# Editing a minibinder against a Propionibacteriaceae nucleotidyltransferase family protein

Target sequence: MDATLLADIDRRAAIEATSRSSVIRAALQAYLAGAPRGVLKISADSLRRIAEIGDRYGLASLEVFGSVAAGTATPASDVDLLYELRPGRRLGWEIEDLTAELAEVFGRPVDLVARTALHPRLKDAVLNQAQAIYAT

Starting binder: SLLRRFMSDREIGRMLVKTWILGVRFHERARASGLFSEEQLEEIRRRIEDGFDRLLDFVEELMRQ

The predicted pose of the binder on its target:
């Protein structure tokens, strides 16, 4: 059996196994991919306010995911945010204050999730879609 | 499948993501309450993760019907 045919068989088998076992991944991608050419639009003033908040709470990064990142959000949509903390930083009760301040910037409820808290089976889909709005 | 006639893939994906987020928020509130030991908080985390795994398996089964 020549090497080209064997490599093709291996690749096809991997693709088929992924397809058969990944209906959940397809559903997640359908939600998270949204409008791929949509540009995340946040005003310069909002980005400035987010940066000030990020510095005060010791964030290393803040990213948008979900319907806002996909460009499918409505005025009623919550804003889904991923965060990381700078080394040594912990939030405790401050997570509630951080969430409230970010909700004021966006003018709507915020769901704030640590990157380390992502479920293993959601991680790839979410991280592939997430878009940074603050980073150090 | 009946599930896909009832809910689009996009709606299923949204439900799953939002359900996990609610579980994370529950665990965070439990920790912030000060009412639970670290052992209890780790048990809560484990049960939420395992429960979500089972939910994913069940939803996958329904999608294939």
């Amino acid at each position: 059996m020549d090497a080209t045919l064997l490599a093709d068989i291996d690749r096809r088998a991997a693709i088929e196994a992924t397809s058969r076992s990944s209906v959940i991944r397809a559903a997640l991608q359908a939600y998270l991919a949204g409008a791929p050419r949509g540009v995340l639009k946040i005003s310069a003033d909002s980005l400035r306010r987010i940066a000030e908040i990020g510095d005060r709470y010791g964030l290393a990064s803040l990213e948008v995911f979900g319907s806002v990142a996909a460009g499918t959000a409505t005025p009623a949509s919550d804003v889904d945010l991923l965060y990381e903390l700078r080394p040594g930083r912990r939030l405790g009760w401050e997570i509630e204050d951080l969430t409230a301040e970010l909700a004021e910037v966006f003018g709507r409820p915020v769901d704030l999730v640590a990157r380390t808290a992502l479920h293993p089976r959601l991680k790839d889909a979410v991280l592939n879609q997430a878009q940074a709005i603050y980073a150090t | 499948s009946l599930l896909r006639r009832f809910m689009s893939d996009r709606e299923i994906g949204r439900m799953l993501v939002k359900t996990w987020i609610l579980g994370v928020r529950f665990h965070e509130r439990a920790r912030a309450s000060g009412l639970f030991s670290e052992e209890q908080l780790e048990e809560i985390r484990r049960r939420i993760e395992d429960g979500f795994d089972r939910l994913l398996d069940f939803v996958e089964e329904l999608m294939r019907q």

All structures and binding outcomes here are computational predictions, and none has been measured.

## Helix 3 and the neighboring helix 2

Q: True or false: with E to T at position 49 and F to S at position 52, the binder is predicted to bind less well than the incumbent, the best design so far.

A: True, far less well. In the incumbent's helix 3, F52 rests against target H119 and L122, while E49 only grazes H119 and P120. The variant cannot be placed reliably. Losing the aromatic ring is a plausible cause, though neither edit is tested alone.

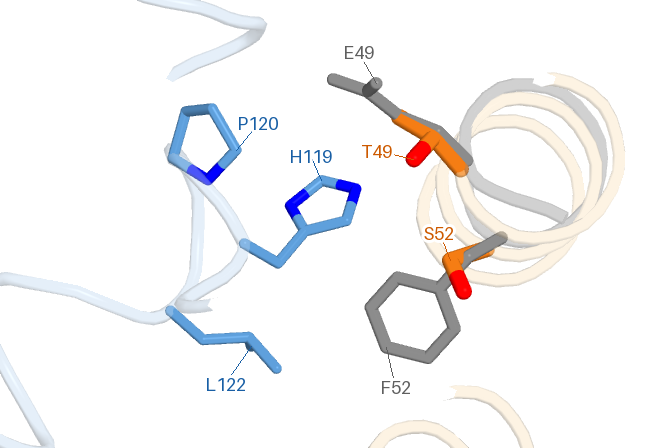
Positions 52 (F to S) and 49 (E to T) near target H119, P120 and L122, with old side chains gray, new ones orange and target residues blue. The close-ups each come from a single predicted structure, whose polar contacts are dashed; the description keeps to bonds found in a majority of the models.

Q: Do R to S at position 14, A to G at position 32 and M to F at position 63 weaken predicted binding?

A: Yes, greatly, and no dependable pose emerges. Binder R14 lies against target Y31, M63 meets target V23, and A32 has no lasting contact. Serine may be too short, phenylalanine too rigid, or glycine too destabilizing for helix 2.

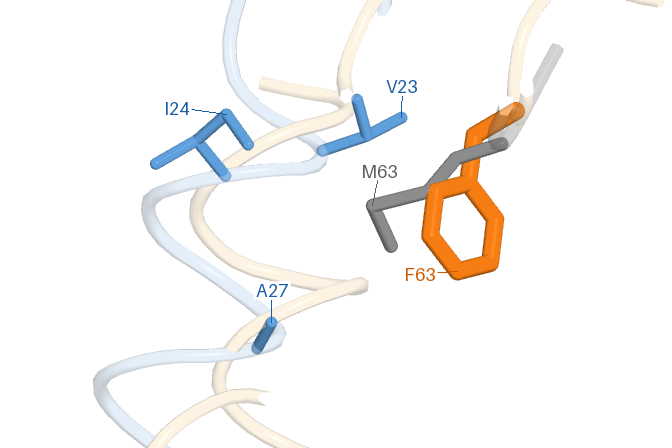
M to F at position 63, overlaid on the earlier pose, with target V23, I24 and A27.

## Facing the target helix around A27

Q: Is the variant with R to Y at position 10 and L to A at position 56 a predicted improvement or regression?

A: Neither; it performs on par, and the incumbent stays. Binder Y10 keeps target Y31 but lets go of A30, while binder A56 keeps target R121 but no longer reaches I24. These particular contacts appear dispensable, unless the edits offset each other.

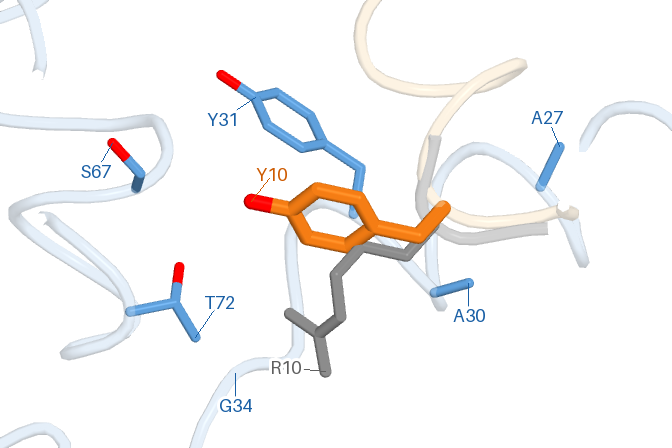
R to Y at position 10, near target A27, A30 and Y31.

Q: Do D to P at position 9 and I to L at position 12 give better predicted affinity than the incumbent has?

A: Yes, and both edits are carried forward. Binder L12 sits against target A27 as isoleucine did, while P9 only brushes it. Some contacts elsewhere disappear, so the interface does not explain the gain. Proline may suit the start of helix 2, and leucine generally favors helices more than isoleucine does.

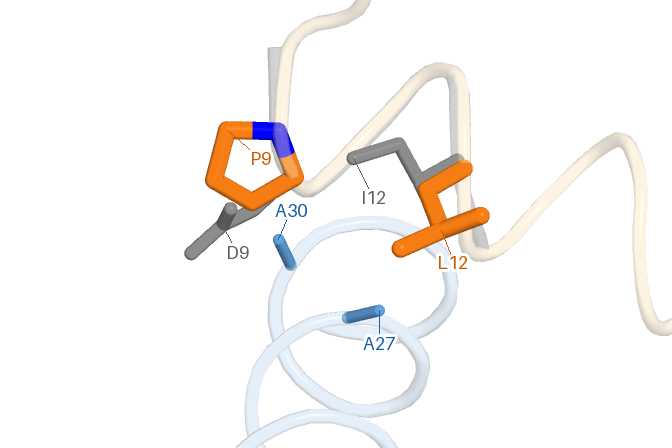
D to P at position 9 and I to L at position 12, beside target A27 and A30.

Q: Is any binding benefit predicted from L to M at position 12 and G to M at position 13?

A: None. The pair is a severe liability, leaving no trustworthy pose. Binder L12 contacts target A27, and G13 lies just within reach of A27, L28 and Y31. A long side chain replacing glycine could push the helices apart.

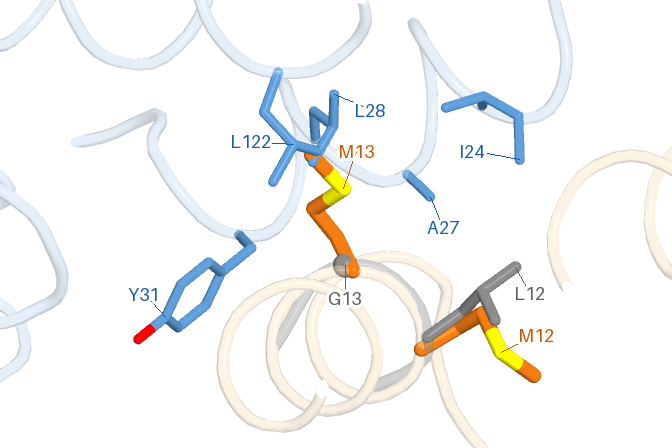
Methionines at positions 12 and 13, overlaid on the earlier pose, near target I24, A27, L28 and Y31.

## The middle of the interface

Q: Suppose the binder had K to P at position 18, F to I at position 52 and D to Q at position 57. Would its predicted binding be poorer?

A: Yes, much poorer, with no credible placement. Binder K18 forms salt bridges with target D80 and D111, D57 pairs with target R121, and F52 covers target H119 and L122. The edits remove both charges and the ring, and a mid-helix proline probably distorts helix 2.

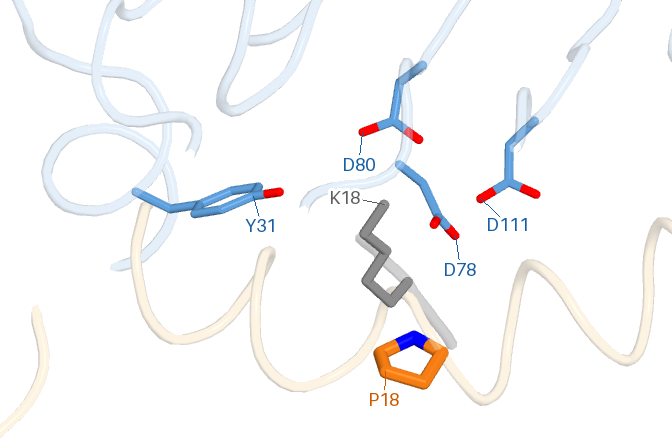
K to P at position 18, overlaid on the earlier pose, near target D78, D80 and D111.

Q: True or false: with V to I at position 17 and V to N at position 24, the binder is expected to bind less well than the incumbent.

A: False; it is expected to bind better and becomes the incumbent. Where V17 met only target Y31, I17 also reaches L28, L32 and L122, suggesting a better-filled hydrophobic pocket. Binder N24 has only a faint hold on target A117, but binder R45 now hydrogen-bonds to that residue's backbone, and binder E49 gains a backbone hydrogen bond with target H119. Either edit could be responsible.

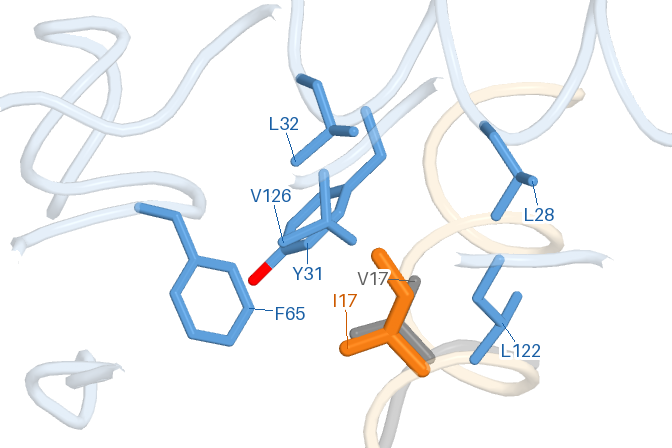
V to I at position 17, among target L28, Y31, L32 and L122.

## Along helix 3 and across to target Y31

Q: Do I to L at position 48, V to M at position 59 and R to S at position 64 make a weaker binder in the predictions?

A: No, a stronger one, and all three are kept. Position 48 makes no lasting target contact either way, and M59 has less contact with target I24 than valine had. S64 removes a positive charge near target R20, plausibly easing repulsion. Meanwhile, binder E60 gives up its salt bridge with target R121 and gains contact with S21 and S22, including a hydrogen bond to the S22 backbone.

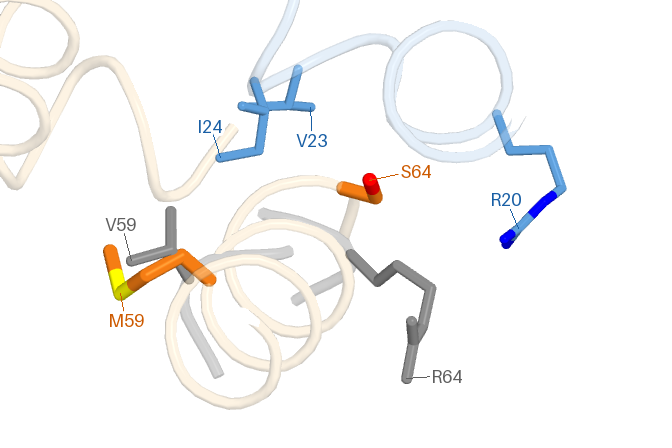
R to S at position 64 and V to M at position 59, near target R20, V23 and I24.

Q: Are R to N at position 14, I to F at position 17 and E to D at position 49 a predicted improvement or regression?

A: A large regression. Binder N14 adds a hydrogen bond to target Y31, and D49 keeps its contacts with target H119. However, F17 trades target L28 and L32 for F65, and binder W20 loses its hydrogen bond to the target A117 backbone. The ring may fit the pocket poorly and displace its neighbors.

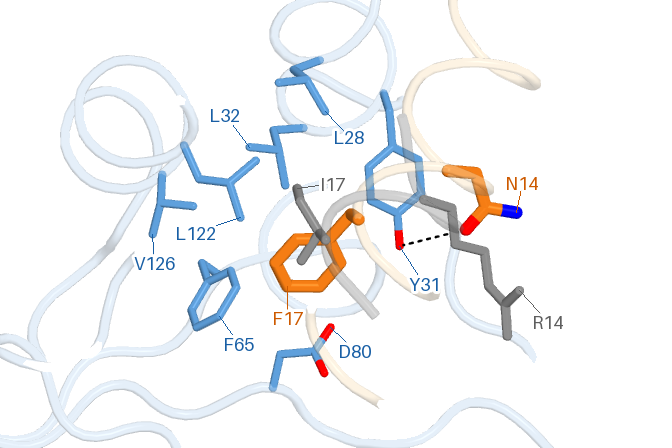
I to F at position 17 and R to N at position 14, near target L28, Y31, L32 and F65.

Q: Do R to I at position 10 and E to V at position 60 improve predicted affinity?

A: No, it is poorer. Binder I10 still touches target A30 and Y31 but loses arginine's hydrogen bond to the A30 backbone. Binder V60 leans on target R20 and I24 but cannot reproduce glutamate's hydrogen bonds to S22 and the backbone of S22 to I24. Glutamate seems to cap the start of that target helix, where exposed amides favor an acidic partner.

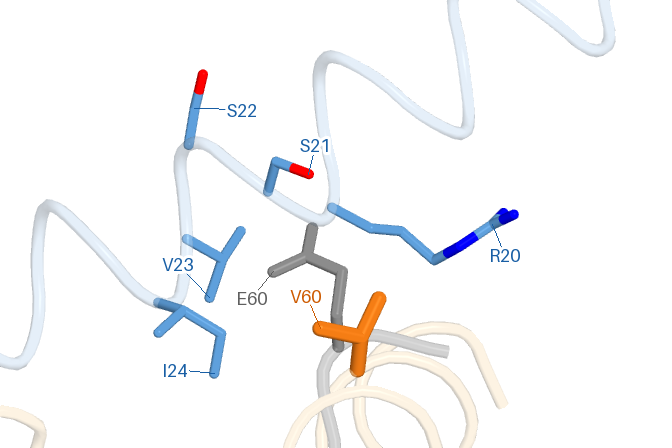
E to V at position 60, beside target R20 through I24.

## Around target A117 and H119

Q: Is any benefit expected from L to I at position 3, E to D at position 28 and F to R at position 52?

A: None; predicted binding falls sharply and the pose becomes uncertain. Binder L3, in helix 1, has no steady partner on the target, and E28 only skims target Y83, I95, L112 and A114. The likeliest problem is arginine, which puts a charge where F52 covers target H119 and L122.

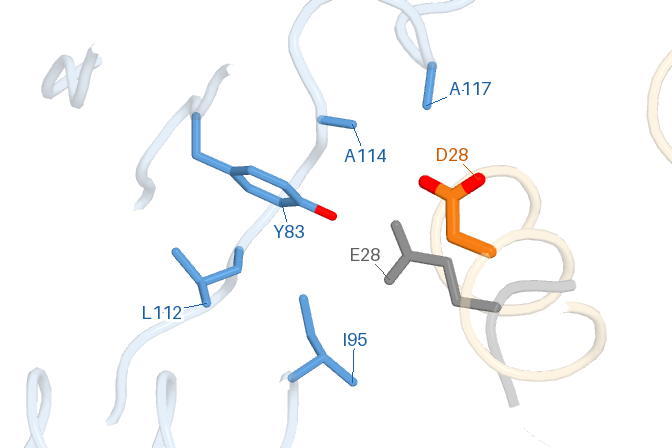
E to D at position 28, overlaid on the earlier pose, near target Y83, I95, L112 and A114.

Q: Suppose W to F at position 20 and F to L at position 52 were present. Would the modelled binder be poorer?

A: Yes. Binder F20 adds contact with target V113 and L118 but lacks the indole NH needed to hydrogen-bond to the A117 backbone. Binder L52 keeps target H119 but loses L122, and binder I17 slips from target L32 and L122. Hydrophobic character alone seems insufficient here.

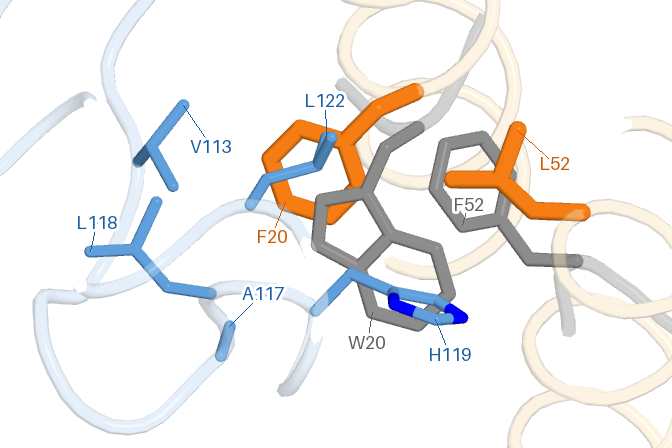
W to F at position 20 and F to L at position 52, near target A117, H119 and L122.

Q: True or false: L to F at position 12 and E to Q at position 49 leave predicted binding below the incumbent's.

A: True. Binder F12 adds target I24 to its A27 contact, and Q49 keeps target H119 while adding P120. Yet binder R45 loses its hold on target A117. The local additions may come at the price of a shifted fit.

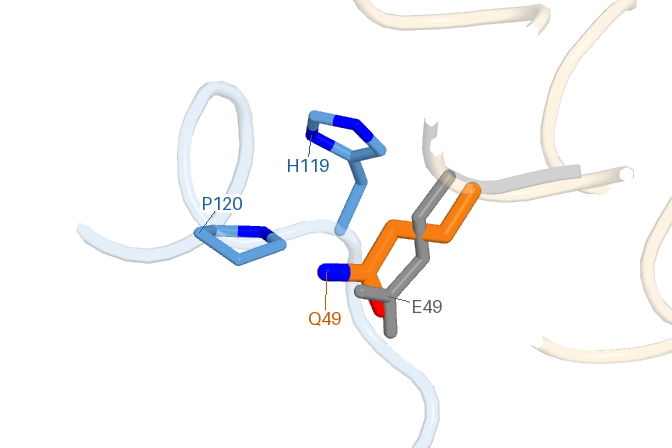
E to Q at position 49, beside target H119 and P120.

## Near the target's acidic residues

Q: Do E to S at position 28 and R to L at position 29 weaken computed binding?

A: No, it is about unchanged, and the incumbent stays. Binder S28 drops glutamate's glancing contacts, while L29 settles against target E96, which arginine only grazed. Binder R25 loses its salt bridge with target D111 without evident net cost. This end of helix 2 appears tolerant.

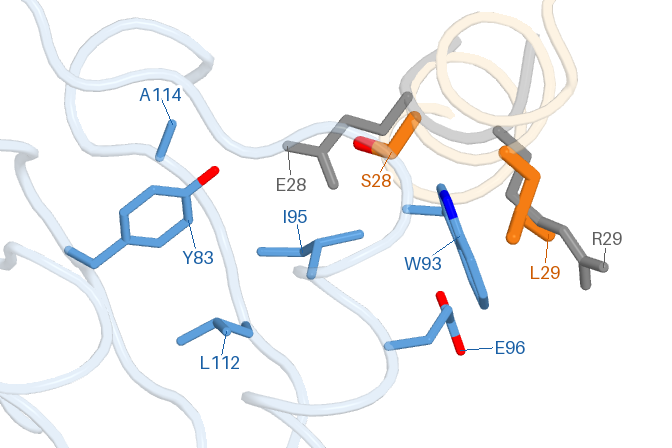
R to L at position 29 and E to S at position 28, near target Y83, W93, I95 and E96.

Q: Are L to V at position 12 and K to D at position 18 a predicted improvement or regression?

A: A regression. Binder V12 still meets target A27. D18 replaces lysine's salt bridges to target D80 and D111 with a negative charge close to D80, so repulsion is the likelier explanation.

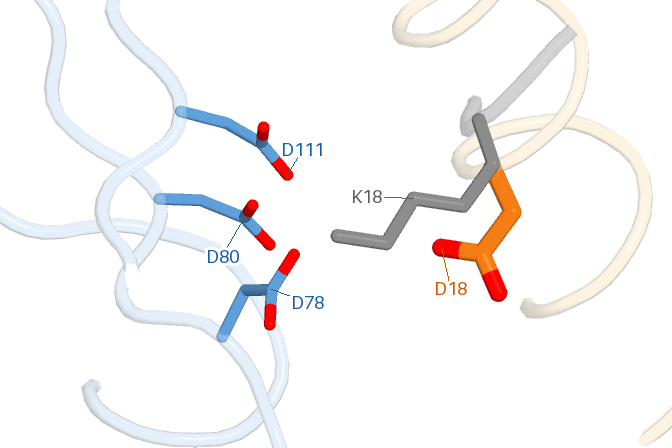
K to D at position 18, facing target D78, D80 and D111.

## Around target I24, R121 and A30

Q: Do L to M at position 16, D to S at position 53 and E to R at position 60 give better predicted affinity?

A: No, far poorer. Binder M16 extends from target I24 to A27 and L28. Binder S53 hydrogen-bonds to target H119 but loses aspartate's salt bridge with R121. Binder R60 abandons the hydrogen bonds around target S22 and brings positive charge near R20 and R121. As with valine, losing the helix cap probably hurts, now compounded by repulsion.

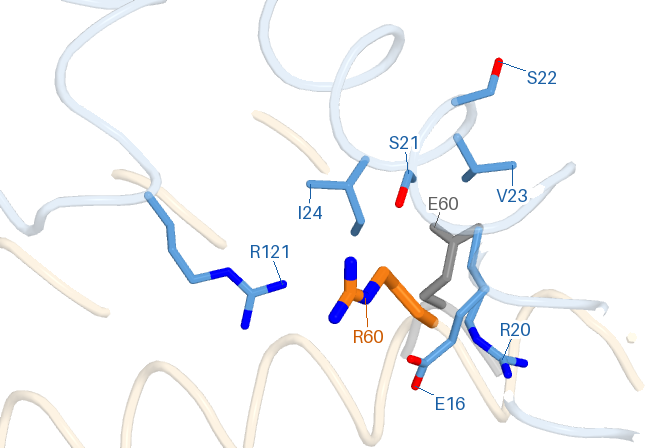
E to R at position 60, near target R20, S22, I24 and R121.

Q: Is there any predicted benefit from R to Q at position 14 and L to T at position 56?

A: None; they are a liability. Binder Q14 still touches target Y31, and T56 keeps target I24 and R121 while adding a hydrogen bond to R121. Elsewhere, binder D53 and E60 lose backbone hydrogen bonds with target R121 and S22, respectively. Helix 3 may sit less well, although alanine was tolerated at position 56 earlier, so size alone is an unlikely explanation.

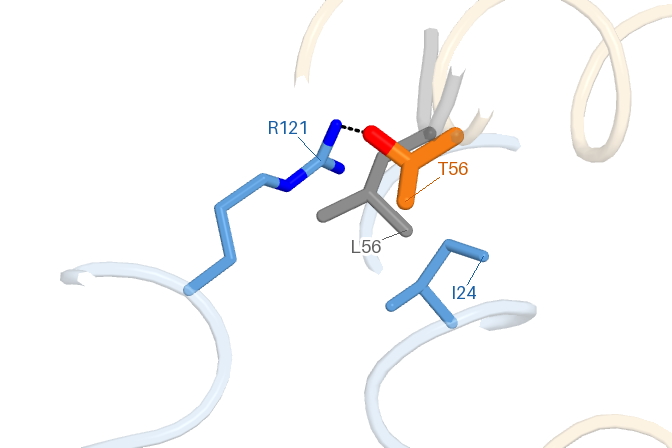
L to T at position 56, beside target I24 and R121.

Q: Suppose the binder had R to K at position 10, R to Q at position 25 and R to K at position 45. Would predicted binding be poorer?

A: Yes. Binder K10 stays against target A30 and Y31 but loses the backbone hydrogen bond. Q25 cannot form a salt bridge with target D111, and K45 loses contact with target A117. Lysine preserves charge but apparently not the reach and hydrogen bonding of arginine.

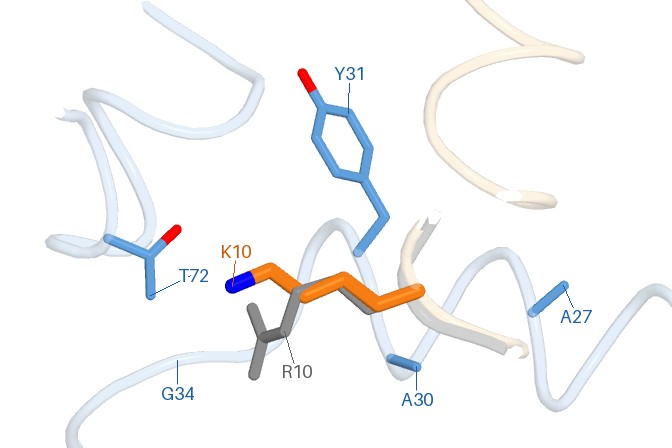
R to K at position 10, near target A27, A30 and Y31.

## The best design and what the target wants

The best design is the incumbent from the trial at positions 48, 59 and 64: SLLRRFMSPRELGRMLIKTWILGNRFHERARASGLFSEEQLEEIRRRLEDGFDRLLDFMEELMSQ

It is predicted to bind far better than the start, with a confidently modelled interface. Its edits introduce P9, L12, I17, N24, L48, M59 and S64.

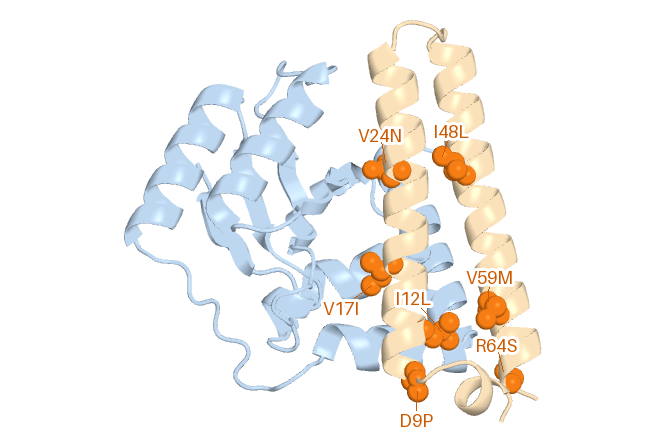
The whole final complex, with the target pale blue, the binder pale orange and side chains that differ from the start as orange spheres.

Because the edits came in groups, preferences at single positions are inferences. The predictions favor a closely fitted hydrophobic center: binder I17 among target L28, Y31, L32 and L122, binder I21 against target F65 and V113, and binder W20 and F52 over target H119 and L122. Every variant replacing F52 fares worse.

Around that center, they favor matched charges: binder K18 toward target D80 and D111, and binder D53 and D57 toward target R121. They also favor side chains that hydrogen-bond to the target's backbone, with binder W20 and R45 at A117, R10 at A30, and E60 at S22 to I24. Binder positions 28 and 29 look more forgiving.

The predictions argue against bulk at binder positions 13 and 17, proline or an acid at 18, and positive charge near target R20. Extra contacts are no guarantee of stronger predicted binding, especially when they displace existing hydrogen bonds.